# Minibinder design against a Clostridium thioredoxin domain-containing protein

The target was a thioredoxin domain-containing protein from Clostridium.

Target sequence: MKKLNSNIEIKELINSSQIAIIYFTGKTCIACDVIKQKVELLVKDFQKIKCGEISGEEHLDIAAEYGVFSLPLLILYVDKKETLRLGRNLSMLDLERDIERYYKLIYN

Starting binder sequence: QPTLTIQLVLLPDKAERLKKKFKNLKNRFSGKVSFDYKIEYSEEGDFDLELFKKYLRAFAKLYPQFKELVEEIIKAAEEVMNQ

Backbone model:
């Protein structure tokens, strides 16, 4: 995942691809690293997807601006529009199914 | 106009108690500000109350019309999490 440190970088990532993932994470969140690794493996099969991560612990104002009130949070953007918002209990199978569907609709 | 949308994952007991308080707050602030919530269950209760409060106060700085609601939400979360 690309490391993001500003709202400008978040917006650039969202605008750089028809499918983008913004992942809010933190150092004190053990589950965050496990979920990050699973997301990185998943997107390897979807080469046109852009992924970025940002520390919600270091960037409280950015987290609040994006409506993030707990960590981790994964936000999926499709055509620059927020489409999914998933917390720590996300299902990787459901996420893969949804991404597969969007990817096929956009690139097929 | 912005909506305050809170998505949380909590232990079942905490989730149910907080849902009741959020339902009351949503009704009480209806017509004043837009507030939605989605509280789901987890068997791993790793909720950071202090970080949650910081995020909410940062949100209220961005959107001052939410200040009263944000402080009531924080009060409700403290009541549920500190028991």
């Amino acid at each position: 995942m690309k490391k993001l440190n500003s709202n400008i970088e978040i917006k650039e990532l969202i605008n750089s691809s028809q499918i983008a993932i913004i992942y809010f994470t933190g150092k004190t969140c053990i589950a965050c690293d496990v979920i990050k690794q699973k997301v990185e493996l998943l997107v390897k099969d979807f080469q046109k997807i852009k992924c970025g991560e940002i520390s919600g612990e270091e960037h409280l104002d950015i987290a609040a601006e994006y409506g993030v009130f707990s960590l981790p949070l994964l936000i999926l953007y499709v055509d620059k529009k927020e489409t999914l918002r998933l917390g720590r209990n996300l299902s990787m199978l459901d996420l893969e199914r949804d991404i597969e569907r969007y990817y096929k609709l956009i690139y097929n | 106009q912005p909506t305050l949308t809170i998505q949380l994952v909590l232990l079942p007991d905490k989730a149910e108690r907080l849902k009741k308080k959020f339902k009351n707050l949503k009704n009480r602030f209806s017509g004043k500000v837009s507030f939605d919530y989605k509280i789901e269950y987890s068997e791993e209760g790793d909720f950071d109350l202090e970080l949650f409060k910081k995020y909410l106060r940062a949100f209220a700085k961005l959107y001052p019309q939410f200040k009263e609601l944000v402080e009531e939400i924080i009060k409700a979360a403290e009541e549920v999490m500190n028991q």

All structures and changes in binding described here were computed, and none was measured.

1. Glu44→Ala, Asp46→Lys, Tyr55→Glu and Ala58→Ile, made on the starting binder as parent, were predicted to be severely damaging. No reliable placement on the target emerged. In the parent, helix 2 residue Tyr55 had rested against the target's Gly56, Leu60, Ala63, Val68 and Phe69, a nonpolar patch probably ill suited to a carboxylate.

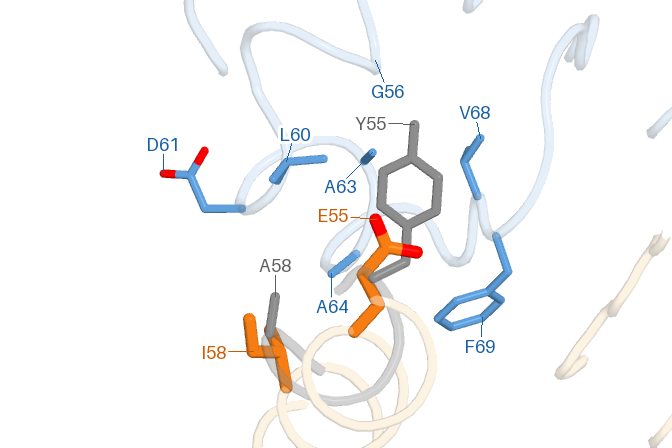
Tyr55→Glu and Ala58→Ile near target Leu60, Ala64 and Phe69, with old side chains gray, new ones orange and target residues blue. The close-ups each come from a single predicted structure, whose polar contacts are dashed; the text follows the consensus of the predictions, so the two can differ.

2. With Leu56→Arg and Ala58→Ser, predicted affinity was far lower, and the parent stayed. The modelled complex was again too uncertain to interpret. Binder Leu56 had leaned on target Phe69, so a long, charged replacement may have disrupted the packing around that ring.

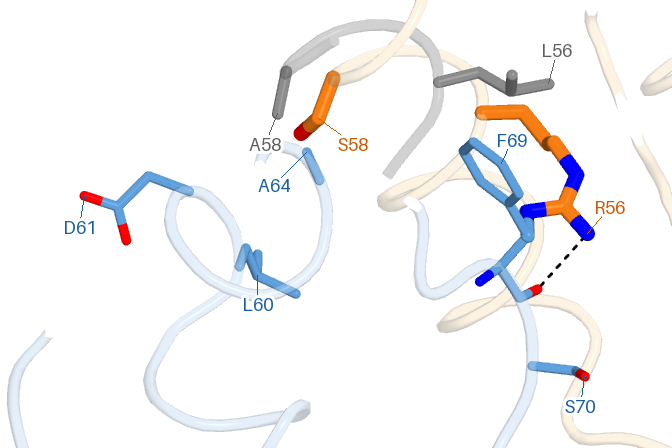
Leu56→Arg and Ala58→Ser beside target Leu60, Ala64 and Phe69.

3. Glu44→Tyr and Phe59→Tyr were predicted to be advantageous, and this candidate became the parent. Binder Tyr59 kept the contacts with target Ala64 and Phe69, while position 44 still only grazed target Arg88. Binder Ser42 gained a hydrogen bond to that arginine, but the swapped residues' own contacts did not explain the gain.

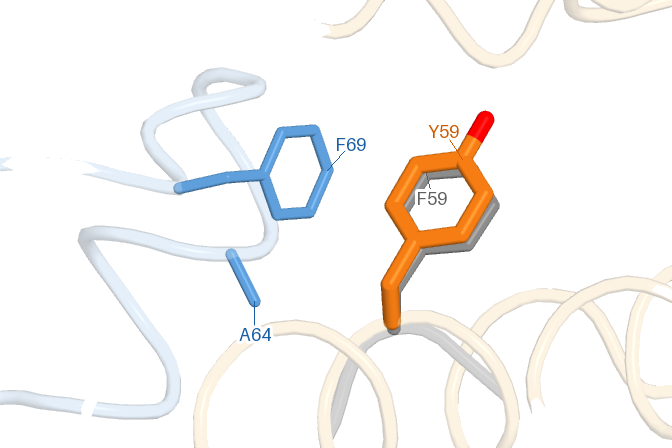
Phe59→Tyr with target Ala64 and Phe69.

4. Tyr55→Ile, Ala58→Val and Leu62→Arg gave higher predicted affinity and were carried forward. Binder position 55 lost its hydrogen bond to the target's Gly56 backbone, but isoleucine nestled among target Leu60, Ala63, Ala64, Val68 and Phe69. Val58 settled against target Leu60, Asp61 and Ala64, which alanine had scarcely reached, and Arg62 formed a salt bridge with target Glu65. Fuller coverage of this target helix plausibly helped, though no swap was tested alone.

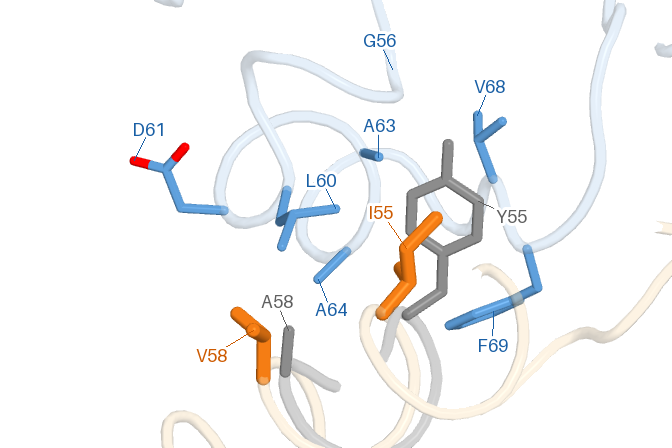
Tyr55→Ile and Ala58→Val against target Leu60, Ala63, Ala64 and Phe69.

5. Leu4→Ile and Thr5→Trp were predicted to be tolerated, with no advantage to displace the parent. In binder strand 1, isoleucine met target Phe69 as leucine had. Tryptophan, for all its size, only brushed target Gly67 and Phe69, just like threonine.

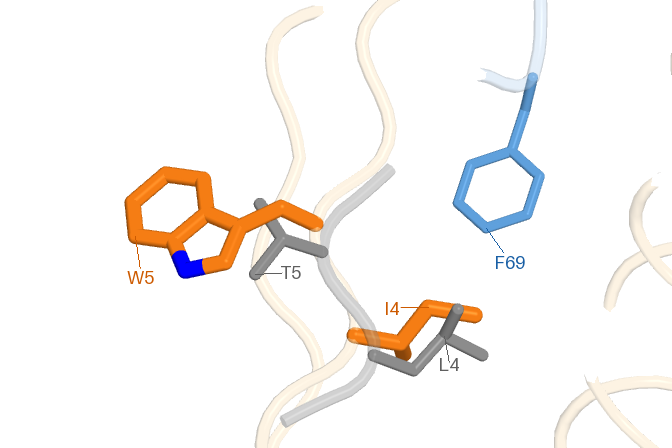
Leu4→Ile and Thr5→Trp near target Phe69.

6. Thr5→Asn, Ser42→Thr, Gly45→Asp and Ile73→Val were together predicted to be helpful, making a new parent. Binder Thr42 and Val9 gained packing against target Arg88, and binder Lys54 against target Leu60, although position 45 lost its backbone hydrogen bond to the arginine and binder Gln7 lost one to target Ser70. Asn5 remained marginal, and Val73 made no lasting target contact. Threonine's extra methyl group may have contributed, but its effect was not isolated.

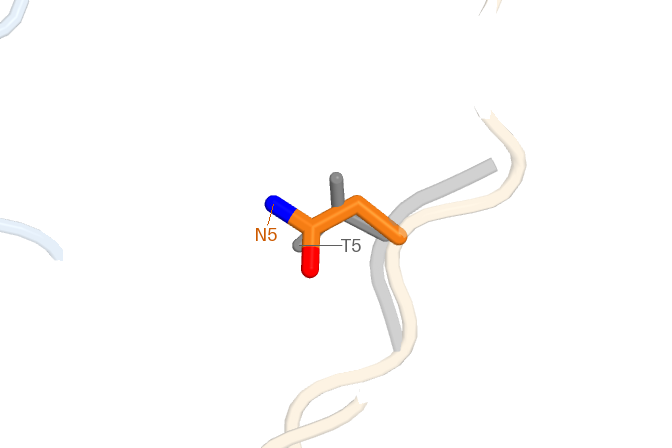
Thr5→Asn, with no target residue close enough to be drawn.

7. Predicted affinity was much lower after Gln7→Ile, Leu8→Tyr, Glu40→Asp and Lys54→Ile, which were discarded. Isoleucine could not reproduce binder Gln7's hydrogen bond to the target's Arg85 backbone, and the shorter Asp40 lost the hydrogen bond to target Asn89. New contacts with target Ser70 and Leu73 apparently did not compensate.

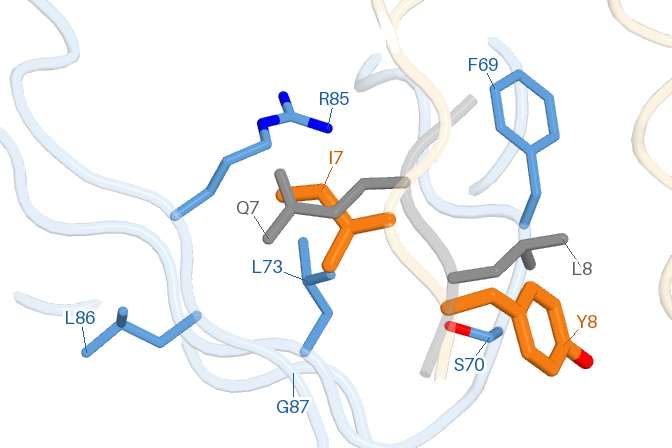
Gln7→Ile and Leu8→Tyr beside target Ser70, Leu73 and Arg85.

8. Gln7→Trp with Thr42→Trp was predicted to be harmful, so the parent was retained. Binder Trp7 lay against target Gly87, giving up both the hydrogen bond and the packing with target Arg85. Trp42 reached target Arg88 and Asn89, but binder Tyr44 came away from the arginine. Added bulk seemed a poor exchange for the contacts lost.

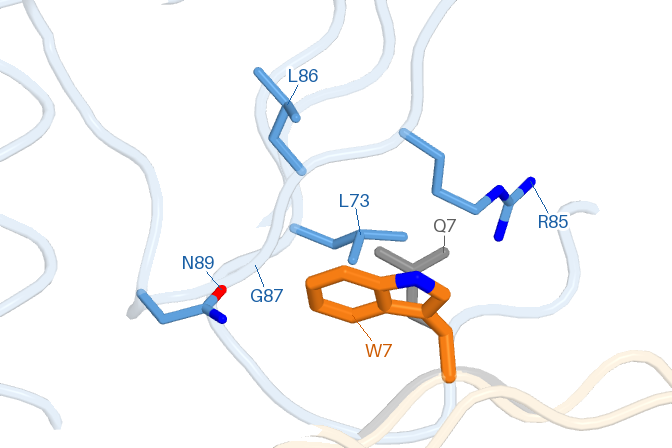
Gln7→Trp with target Leu73, Arg85 and Gly87.

9. The candidate carrying Leu8→Ser, Glu40→Gln, Leu51→Phe and Phe52→Asn had far lower predicted affinity and was dropped. Binder Asn52 still touched target Phe69 and hydrogen-bonded to its backbone, and Phe51 also reached that residue. However, Gln40 lost the hydrogen bond to target Asn89, and binder Thr42, Lys54 and Ile55 each lost packing. Putting a small amide in place of the aromatic ring at position 52 may have added to the cost.

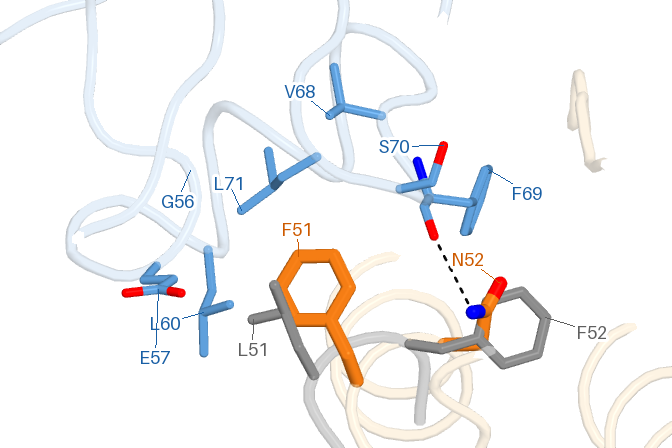
Leu51→Phe and Phe52→Asn near target Leu60, Phe69 and Leu71.

10. Asn5→Thr, Thr42→Ser, Ile55→Leu and Arg62→Lys were predicted to be damaging and were not kept. Binder Lys62 preserved the salt bridge, but Leu55 held only target Leu60 and Phe69, releasing Ala63, Ala64 and Val68. Binder positions 42 and 9 also lost their packing with target Arg88. The changes at 42 and 55 suggested that side-chain branching mattered even between chemically similar residues.

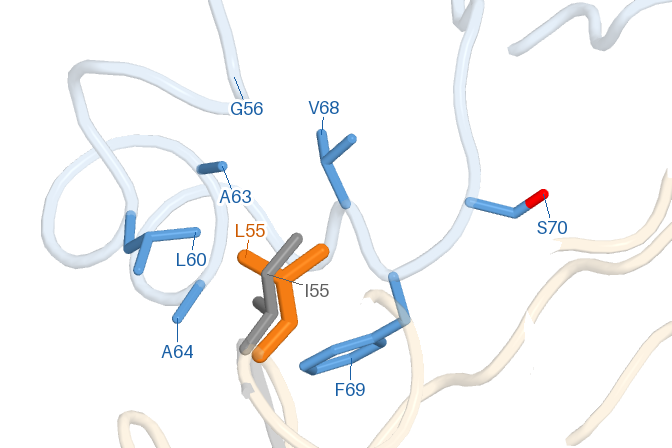
Ile55→Leu among target Leu60, Ala63, Ala64, Val68 and Phe69.

11. For Asn5→Thr, Arg17→Lys, Ile55→Arg and Leu56→Ala, predicted affinity was sharply lower, leaving the parent in place. Binder Arg55 hydrogen-bonded to the target's Gly56 backbone but abandoned most of the patch that isoleucine had covered, and Ala56 hardly reached target Phe69. Lost nonpolar packing was a likely cause, alongside the loss of the hydrogen bond from binder Glu40 to target Asn89.

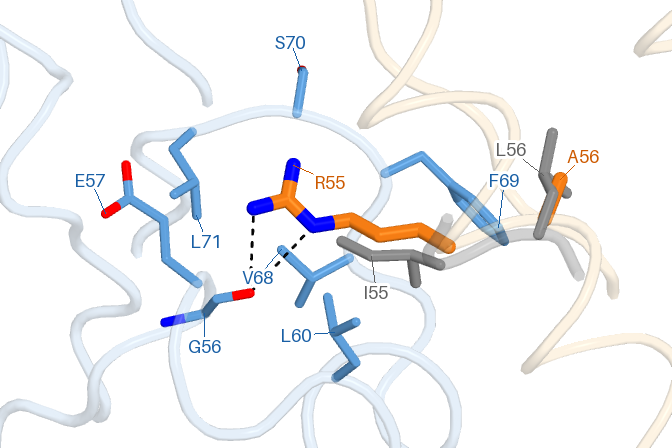
Ile55→Arg and Leu56→Ala beside target Gly56, Phe69 and Leu71.

12. Val9→Asp, Leu56→Phe and Tyr59→Glu were predicted to be very harmful and were set aside. Binder Asp9 gained a hydrogen bond to the target's Arg88 backbone but lost valine's contacts with target Gly87 and Asn89. Phe56 and Glu59 both met target Phe69, though Glu59 no longer covered target Ala64. Carboxylates are costly to remove from water, which may have counted against both acidic swaps.

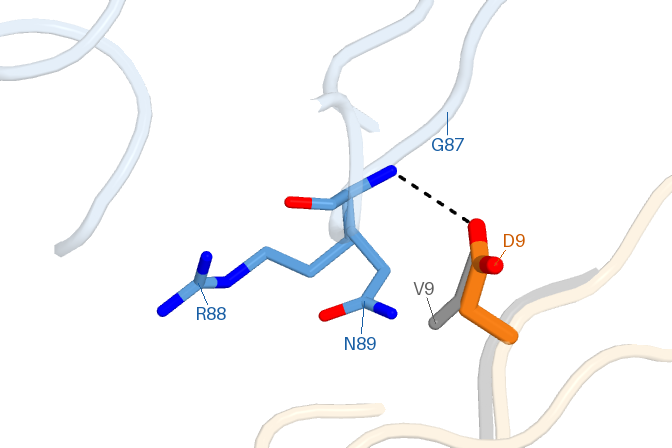
Val9→Asp with target Gly87, Arg88 and Asn89.

13. Leu8→Val, Tyr41→Leu and Phe52→Asp left predicted affinity much lower, and the parent stood. Binder position 52 exchanged its packing against target Phe69 for a hydrogen bond between backbones. Binder Ile6 also lost that ring, although Leu51 gained it, and binder Thr42 and Tyr44 slipped off target Arg88. As in candidate 9, a polar residue seemed a poor substitute for Phe52.

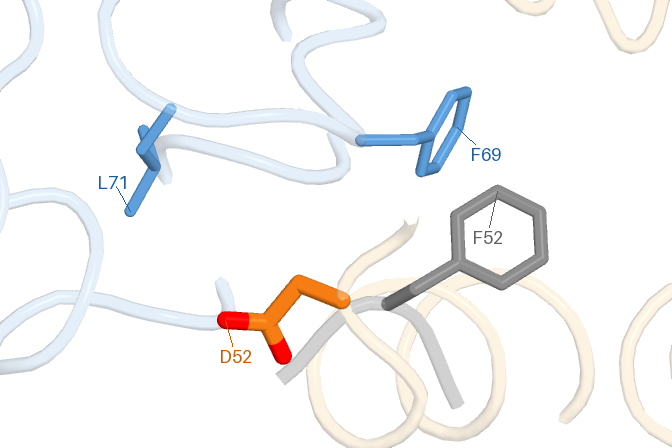
Phe52→Asp near target Phe69 and Leu71.

14. The swaps Asn5→Trp, Val9→His and Ile55→Pro were predicted to be highly damaging and went no further. Binder His9 kept valine's contacts and added a hydrogen bond to target Asn89, while binder Glu40 lost its own. Of isoleucine's target partners, Pro55 retained only Phe69. Proline lacks a backbone amide hydrogen and may also have distorted helix 2.

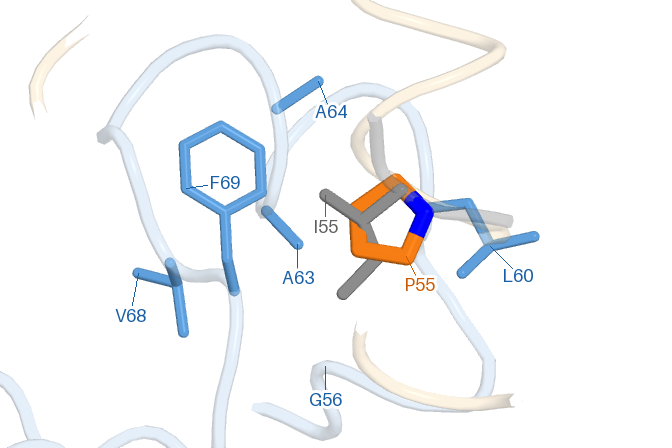
Ile55→Pro with target Leu60, Ala63, Ala64, Val68 and Phe69.

15. Tyr44→Glu and Arg62→Leu were predicted to be harmless but brought no gain, so the parent was unchanged. Binder Glu44 lay against target Arg88 as tyrosine had. Leu62 replaced the salt bridge to target Glu65 with packing on that residue and target Ala64, apparently an even trade. Since both swaps restored starting residues, the gains in candidates 3 and 4 may have owed more to their other swaps.

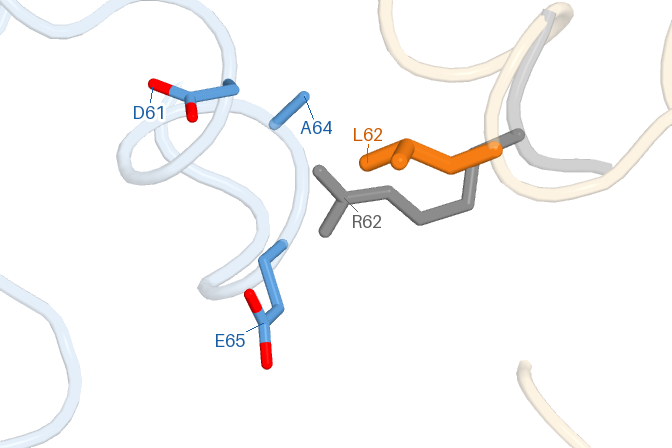
Arg62→Leu beside target Asp61, Ala64 and Glu65.

16. Predicted affinity was lower with Tyr44→Trp and Ile55→Met, and neither was adopted. Binder Trp44 stayed on target Arg88, though binder Thr42 lost it. Met55 kept target Leu60 and Phe69 but reached Gly56 and Leu71 in place of Ala63, Ala64 and Val68. Leucine had given up the same contacts, suggesting that isoleucine's shape suited this patch better.

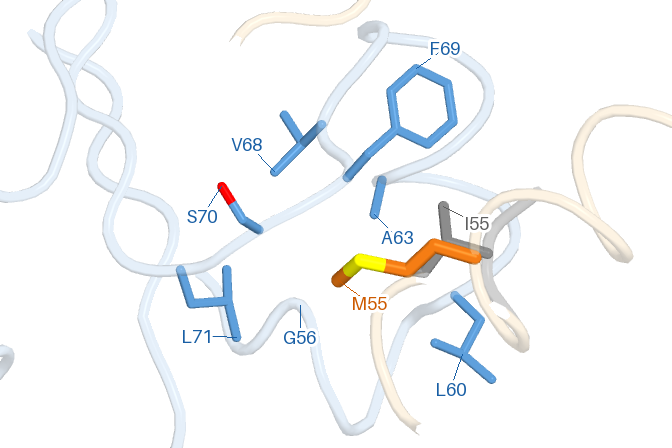
Ile55→Met among target Gly56, Leu60, Phe69 and Leu71.

The best design overall was candidate 6, with a confidently modelled interface and far higher predicted affinity than the start. It carried Thr5→Asn, Ser42→Thr, Glu44→Tyr, Gly45→Asp, Tyr55→Ile, Ala58→Val, Phe59→Tyr, Leu62→Arg and Ile73→Val.

Final binder sequence: QPTLNIQLVLLPDKAERLKKKFKNLKNRFSGKVSFDYKIEYTEYDDFDLELFKKILRVYAKRYPQFKELVEEVIKAAEEVMNQ

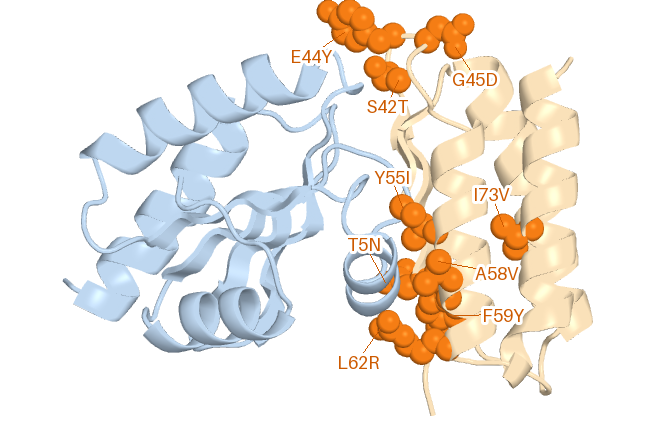
The whole final complex, with the target pale blue, the binder pale orange and side chains that differ from the start as orange spheres.

The predictions favored a nonpolar enclosure for target Phe69, built from binder Leu4, Ile6, Phe52, Ile55, Leu56 and Tyr59, with aromatic rings at 52 and 59 and aliphatic chains elsewhere. Against the target helix bearing Leu60 and Ala64, they favored the binder's β-branched Ile55 and Val58. Along the target stretch from Arg85 to Asn89, the preferred binder offered hydrogen bonds from Gln7 and Glu40, compact packing from Val9 and Thr42, and a salt bridge from Asp46. Binder positions 5, 44 and 62 appeared more permissive.

Every candidate combined swaps, so these preferences for single positions remained inferences. The predictions went against candidates that put charge at binder positions 9, 52, 55, 56 or 59, replaced Ile55 with proline or even leucine or methionine, or removed the hydrogen bonds of Gln7 and Glu40. They generally favored keeping close nonpolar packing over trading it for a new hydrogen bond.